Scientist: The target is a nuclear transport factor 2 family protein from Hymenobacteraceae: MKKLFLIPFLLICGYSSVGQTISELDSLGVMDAVKSVFQNFEKPNYSSFQKIAADDIWCLICNSGKPPVAASQYIDSRTFYEKLLKTIAVSADWQRAITSKEINLHRENQAEITAFITTWKAEEYAPRHEGSQLGIRFRKVNGVYLFSGIETVP

The starting design is a 69-residue minibinder: NKVMTRIEVWRIVLGAARILESDRYSREEKRELVQQLIDFLEEMRRKGEITEELAEQAISMIKELRAQL

Co-folded model of the target and the binder:
């Protein structure tokens, strides 16, 4: 059996991503994109959604009720809009996220930044629970941050 | 010492799920790789680089995913 470089590879891809910085310009761009996503989900219009969304959406929460599913959970943006957007917009996670003051940006790679928005503070959801976040992922395309994914952190 | 954040640990859990769902690995390779992730989290716990509660939560989630293998 070949010896795999799992630990160094995962540290580079997942663990070491904390070492990458996010410029002030990128931070402002992502925060503006978050506001645009909130506005689009509040008053859905497909033409407007197309302007702020990538062609494919990574949707961890689209598989109703199961623990995390791998990165292969891409769904095309039209299907996301037609089948999922309204359900997500009225969810408890989403409703708490739109009023949350706690947003932490996480760089996934050179092109992608995720905004993690605290939805439940520590112990608010349940005793000994460390809190929850909604993650909205953005991909930078031609200088513009497009909605490209959504997840929850249990 | 730097302590791992919830988000960093969450990415490791998602990495385990990606390994288990992949067509690139045999069942035995999936078990070995996922066990290496568990061993990594236990080592981080031993070194004090992850909290006890977060390590227990993450390891438990990875073991649950592995059980579906």
């Amino acid at each position: 059996m070949k010896k795999l470089f799992l630990i160094p590879f995962l540290l580079i891809c997942g663990y070491s991503s904390v070492g990458q910085t996010i410029s002030e310009l990128d931070s402002l761009g992502v925060m503006d994109a978050v506001k645009s996503v909130f506005q689009n989900f509040e008053k859905p219009n497909y033409s407007s959604f197309q302007k702020i969304a990538a062609d494919d959406i990574w949707c961890l929460i689209c598989n109703s009720g199961k623990p995390p599913v791998a990165a292969s959970q891409y769904i095309d943006s039209r299907t996301f809009y037609e089948k999922l957007l309204k359900t997500i917009a009225v969810s408890a996670d989403w409703q708490r996220a739109i009023t949350s003051k706690e947003i932490n940006l996480h760089r996934e790679n050179q092109a992608e930044i995720t905004a993690f928005i605290t939805t439940w503070k520590a112990e608010e959801y349940a005793p000994r629970h460390e809190g929850s976040q909604l993650g909205i992922r953005f991909r930078k395309v031609n200088g513009v941050y497009l909605f490209s994914g959504i997840e929850t952190v249990p | 010492n730097k302590v791992m954040t919830r988000i960093e640990v969450w990415r490791i859990v998602l990495g385990a799920a990606r390994i288990l769902e992949s067509d690139r690995y045999s069942r035995e390779e999936k078990r070995e790789l996922v066990q290496q992730l568990i061993d990594f989290l236990e080592e981080m716990r031993r070194k004090g680089e992850i909290t006890e509660e977060l390590a227990e939560q993450a390891i438990s989630m990875i073991k649950e995913l592995r059980a579906q293998l």

How does it sit?

Colleague: It has no reliable placement on the target. All structures and outcomes here are model predictions, untested by experiment. Each variant is compared with the best design so far, the reference.

Scientist: What does glutamate 28 to aspartate do, in the binder's second helix?

Colleague: It ranks about level. The shorter acid finds no lasting contact with the target.

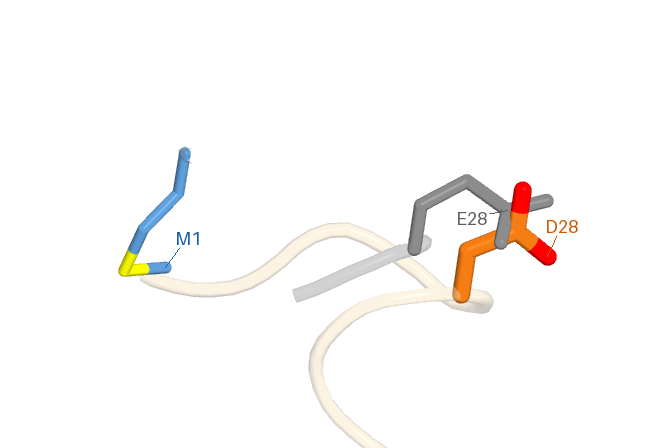
Glutamate 28 to aspartate near target Met1, with the old side chain gray, the new one orange and target residues blue. Throughout, dashed lines are the polar contacts of just the one model drawn; the description keeps to bonds found in a majority of the models.

Scientist: And glycine 15 to lysine, in the first helix?

Colleague: That scores below the reference. Neither design settles into a dependable pose, so contacts cannot explain why.

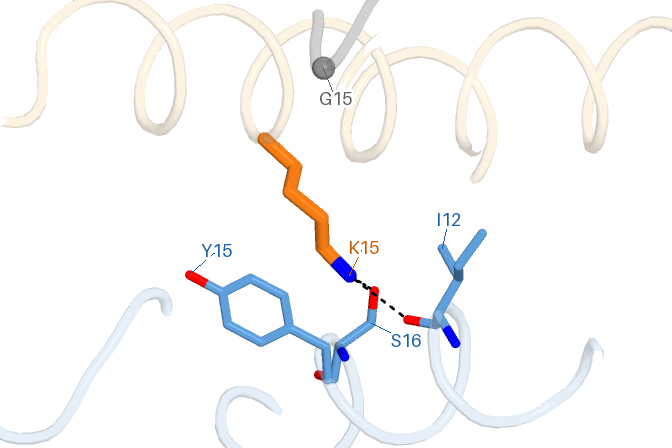
Glycine 15 to lysine, with target Ile12, Tyr15 and Ser16.

Scientist: Leucine 54 to threonine, in the third helix?

Colleague: Computed binding goes up sharply, and this becomes the reference. A defined pose emerges, with Thr54 hydrogen-bonding to Glu130 in a target loop. Leucine has no hydroxyl to offer that acid, so the bond plausibly helps fix the placement.

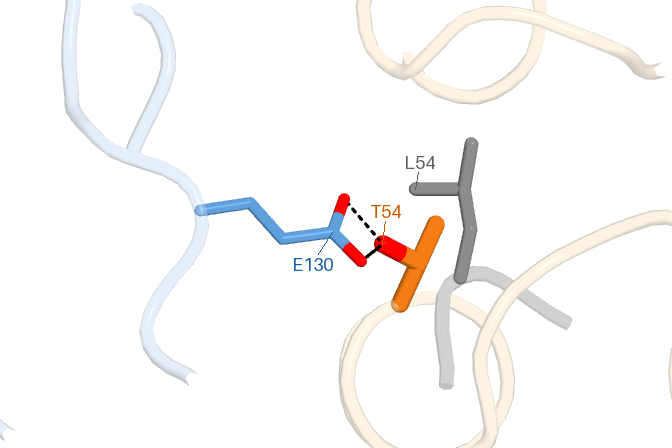
Leucine 54 to threonine, with target Glu130.

Scientist: Arginine 6 to histidine, in the first helix?

Colleague: The calculation strongly disfavors it. Arg6 lies against the target's Glu130 and hydrogen-bonds to Gln133 and the backbones of Gly131 and Pro154. With histidine the pose becomes uncertain, probably because the shorter side chain cannot span those partners.

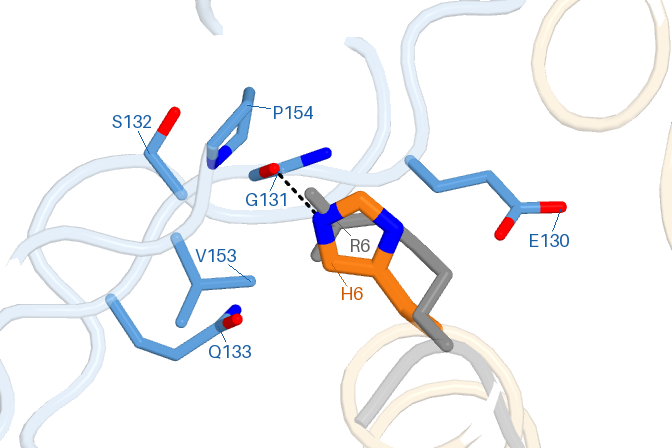
Arginine 6 to histidine, with target Glu130, Gly131, Gln133 and Pro154.

Scientist: Next door, isoleucine 7 to alanine?

Colleague: It ranks far lower. Ile7 rests on Phe116 and Val153 in the target's strands. A lone methyl group likely leaves that hydrophobic patch uncovered, and no reliable pose remains.

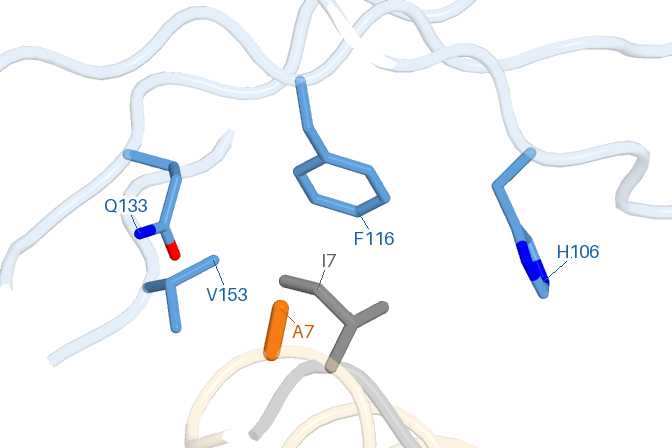
Isoleucine 7 to alanine, with target Phe116 and Val153.

Scientist: Glutamine 36 to methionine, in the second helix?

Colleague: The score hardly moves. Gln36 hydrogen-bonds to the backbone of the target's Leu4, while methionine only grazes its Leu6. That bond seems dispensable.

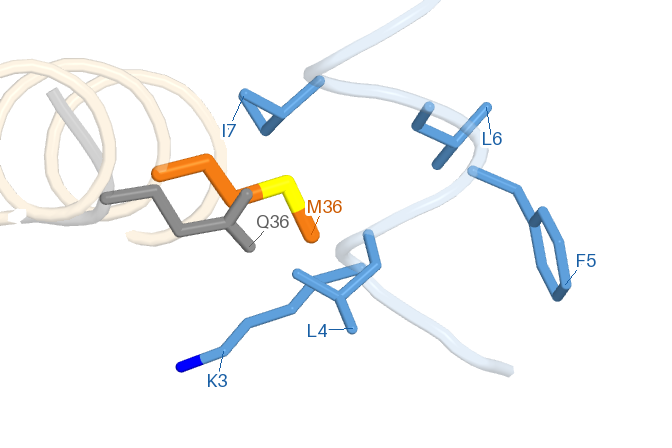
Glutamine 36 to methionine, with target Leu4 and Leu6.

Scientist: What about its neighbor, leucine 37 to lysine?

Colleague: That is far inferior by the score. Leu37 nestles against Phe9 in a target helix, whereas the lysine variant has no trustworthy pose. A charge is presumably costly in such nonpolar surroundings.

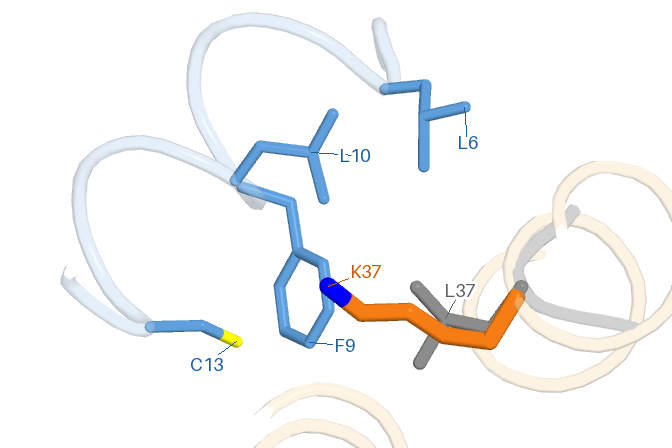
Leucine 37 to lysine, laid onto the earlier pose, with target Leu6, Phe9, Leu10 and Cys13.

Scientist: And leucine 37 to tyrosine?

Colleague: It scores far below the reference too, again without a settled pose. Tyrosine is uncharged but bulky, with a polar tip, so the spot by the target's Phe9 seems to suit leucine's shape as well as its hydrophobicity.

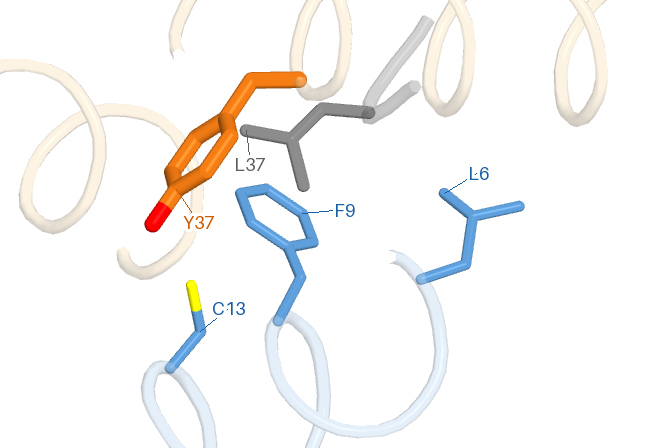
Leucine 37 to tyrosine, with target Leu6, Phe9 and Cys13.

Scientist: Tyrosine 25 to phenylalanine, in a binder loop?

Colleague: The ranking is essentially unchanged. Neither ring holds a target contact. Elsewhere, binder Glu64 meets target Pro68, while binder Phe40 leaves target Leu10.

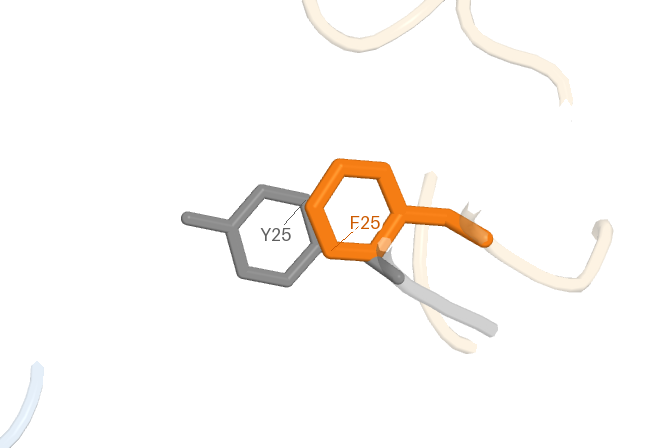
Tyrosine 25 to phenylalanine, with no target residue close enough to draw.

Scientist: Glutamine 36 to leucine?

Colleague: The calculation has no real preference. Leucine trades the hydrogen bond to the target's Leu4 for packing against its Lys2, another sign of a tolerant position.

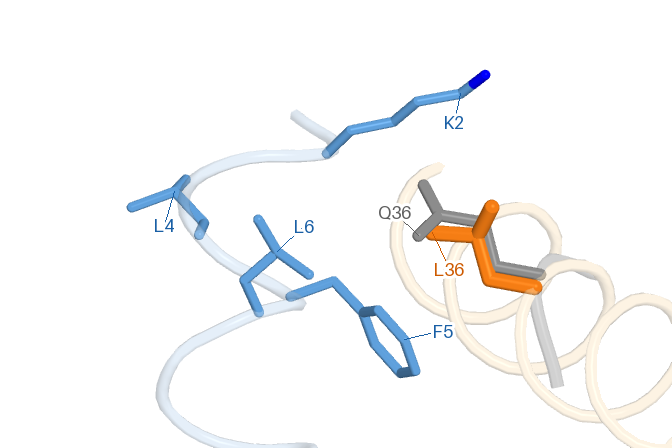
Glutamine 36 to leucine, with target Lys2 and Leu4.

Scientist: Glutamate 53 to tyrosine, in the third helix?

Colleague: This is superior by the score and joins Thr54 in the reference. Glu53 leans on the target's Arg128; tyrosine reaches His129 as well, and binder Glu56 gains a salt bridge to Arg128. The broad ring probably covers this loop better while the nearby acid pairs with its charge.

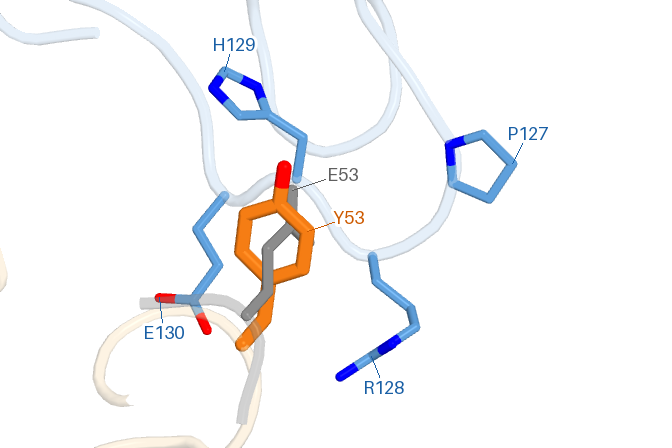
Glutamate 53 to tyrosine, with target Arg128 and His129.

Scientist: Arginine 6 to phenylalanine?

Colleague: Computed binding goes down steeply. The ring contacts the target's Val153 and Pro154 but cannot make arginine's hydrogen bonds. Binder Ile7 also loses target His106 and Val153, and binder Trp10 loses target Val69, suggesting that Arg6 helps seat the whole helix.

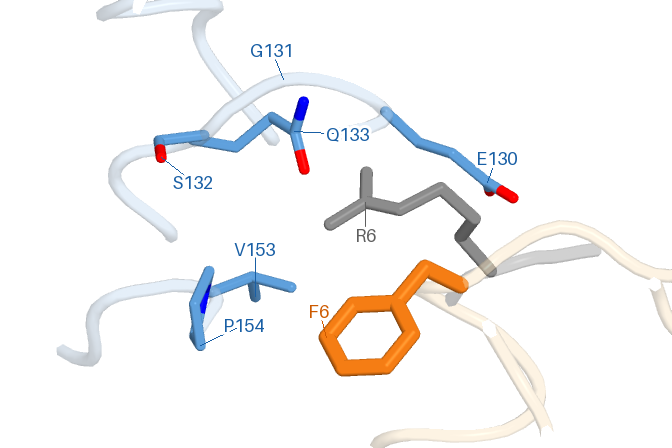
Arginine 6 to phenylalanine, with target Gly131, Gln133, Val153 and Pro154.

Scientist: Leucine 65 to isoleucine, in the third helix?

Colleague: It scores about the same. Leucine brushes the target's Pro68 and Val69, and isoleucine brushes only Val69, so little seems at stake.

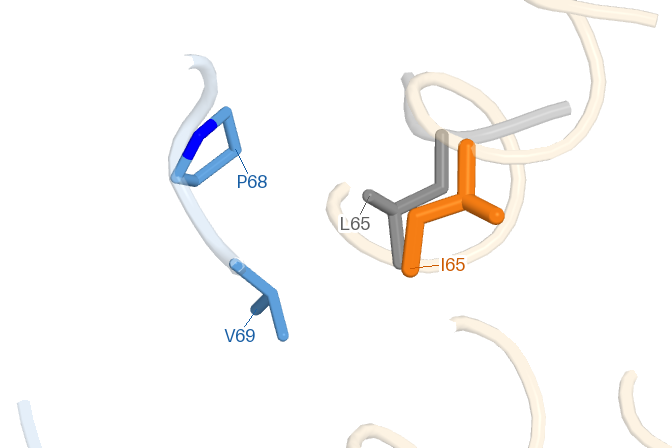
Leucine 65 to isoleucine, with target Pro68 and Val69.

Scientist: Methionine 4 to lysine, early in the first helix?

Colleague: That ranks higher and is carried forward. Met4 packs against the target's Tyr15, whereas Lys4 only skims its Asn104 and Leu105, and the pose shifts. Binder Asn1 now hydrogen-bonds to target Asn104, and binder Val3 rests on target Asn104 and Gln133. Meanwhile the binder's Arg6, Ile7 and Trp10 lose contacts with the target's Pro154, Val153 and Val69, respectively. The gain may come from this reseating more than from lysine's own contacts.

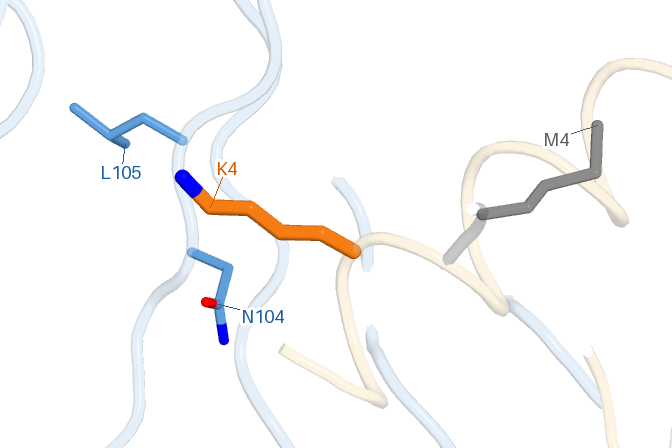
Methionine 4 to lysine, with the old binder laid onto the new pose beside target Asn104 and Leu105.

Scientist: Glutamate 21 to asparagine, further along that helix?

Colleague: It ranks alongside the reference. The hydrogen bond moves from the backbone of target Ala71 to that of Ala70, and binder Phe40 picks up target Tyr15. The charge appears unnecessary.

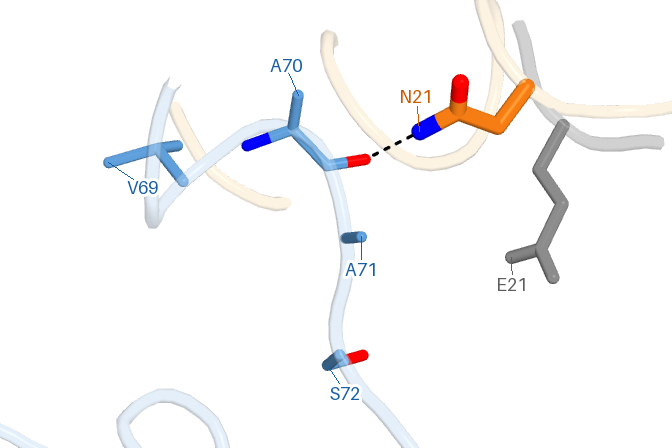
Glutamate 21 to asparagine, with target Ala70 and Ala71.

Scientist: Arginine 6 to leucine?

Colleague: The calculation disfavors it. Leucine still touches the target's Glu130 but gives up the hydrogen bonds to Gly131 and Gln133. Binder Lys2 gains a salt bridge to target Glu130, yet the one between binder Glu56 and target Arg128 disappears, among other shifts. Like histidine and phenylalanine, leucine lacks arginine's long reach to polar partners, the likely common problem.

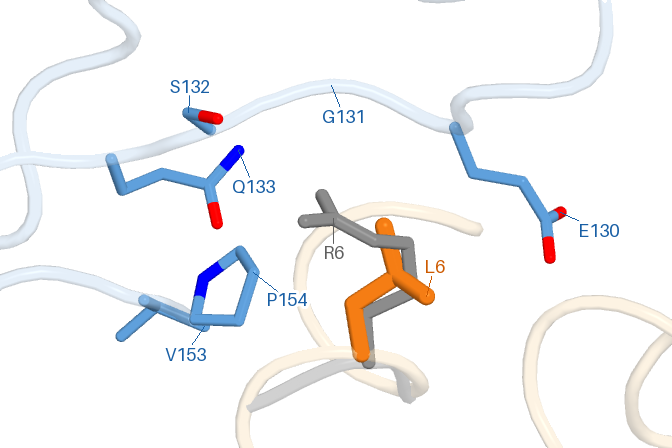
Arginine 6 to leucine, with target Glu130, Gly131 and Gln133.

Scientist: Glutamate 21 to methionine?

Colleague: Computed binding holds roughly steady. Methionine drops the bond to the target's Ala71 and just grazes its Val69, while binder Glu8 and Phe40 gain contact with target Tyr15. Even a hydrogen bond seems optional here.

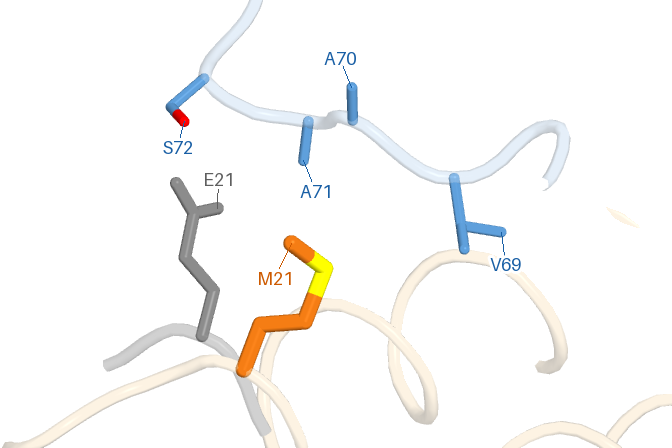
Glutamate 21 to methionine, with target Val69 and Ala71.

Scientist: Glutamate 64 to asparagine, in the third helix?

Colleague: It is neither favored nor disfavored. Neither side chain keeps a target contact, and added packing elsewhere, on the target's Tyr15 and Phe9, brings no clear benefit.

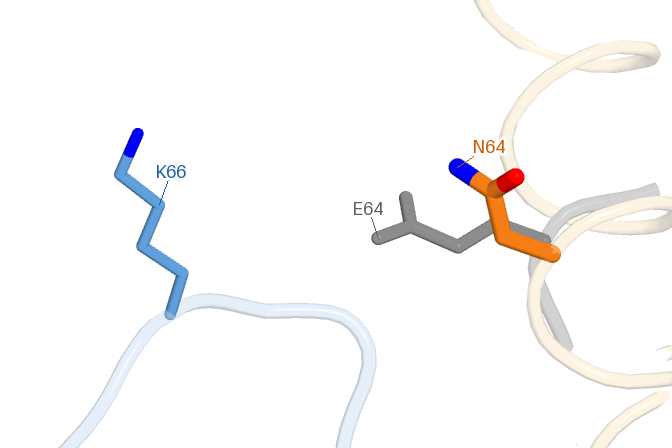
Glutamate 64 to asparagine, with target Lys66.

Scientist: Leucine 14 to arginine, in the first helix?

Colleague: The two score about evenly. Arginine's long stem preserves the packing on the target's Leu60, and it adds a hydrogen bond to the Val69 backbone. Binder Trp10 and Arg11 gain contacts while binder Ala17 and Glu21 lose theirs, so the changes may cancel.

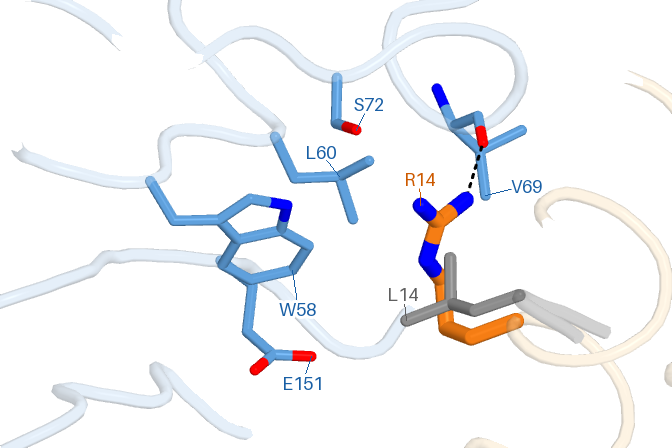
Leucine 14 to arginine, with target Leu60 and Val69.

Scientist: Which design comes out best overall?

Colleague: The one combining leucine 54 to threonine, glutamate 53 to tyrosine and methionine 4 to lysine. It ranks far above the start and has a confident predicted interface: NKVKTRIEVWRIVLGAARILESDRYSREEKRELVQQLIDFLEEMRRKGEITEYTAEQAISMIKELRAQL

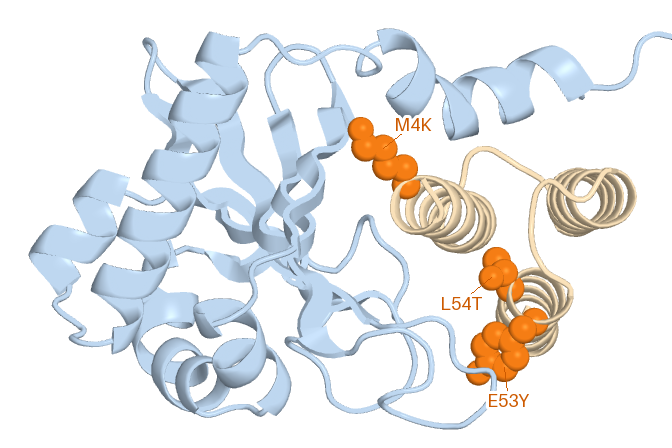
The final complex, with the target pale blue, the binder pale orange and the substituted side chains as orange spheres.

Scientist: So what does this target want from a binder?

Colleague: The predictions favor engaging its loop from Arg128 to Gly131. That means a hydroxyl at binder position 54 for Glu130, an aromatic ring at 53 across Arg128 and His129, and arginine at 6 for Gly131 and nearby Gln133. They also favor substantial aliphatic side chains: isoleucine at 7 against the target's His106 and Phe116, and leucine at 37 against its helix bearing Phe9 and Ile12. Lysine is preferred to methionine at 4, apparently through the pose.

Other binder residues contribute modelled contacts but are untested by substitution. Trp10 packs on target Leu60, Val153 and Pro154, Arg11 pairs with target Glu108 and Glu151, and Glu56 pairs with target Arg128. Binder positions 14, 21, 25, 28, 36, 64 and 65 tolerate the substitutions tried. The predictions argue against replacing Arg6 with a shorter or nonpolar residue, trimming Ile7 to alanine, or putting a charge or a bulky polar ring at 37.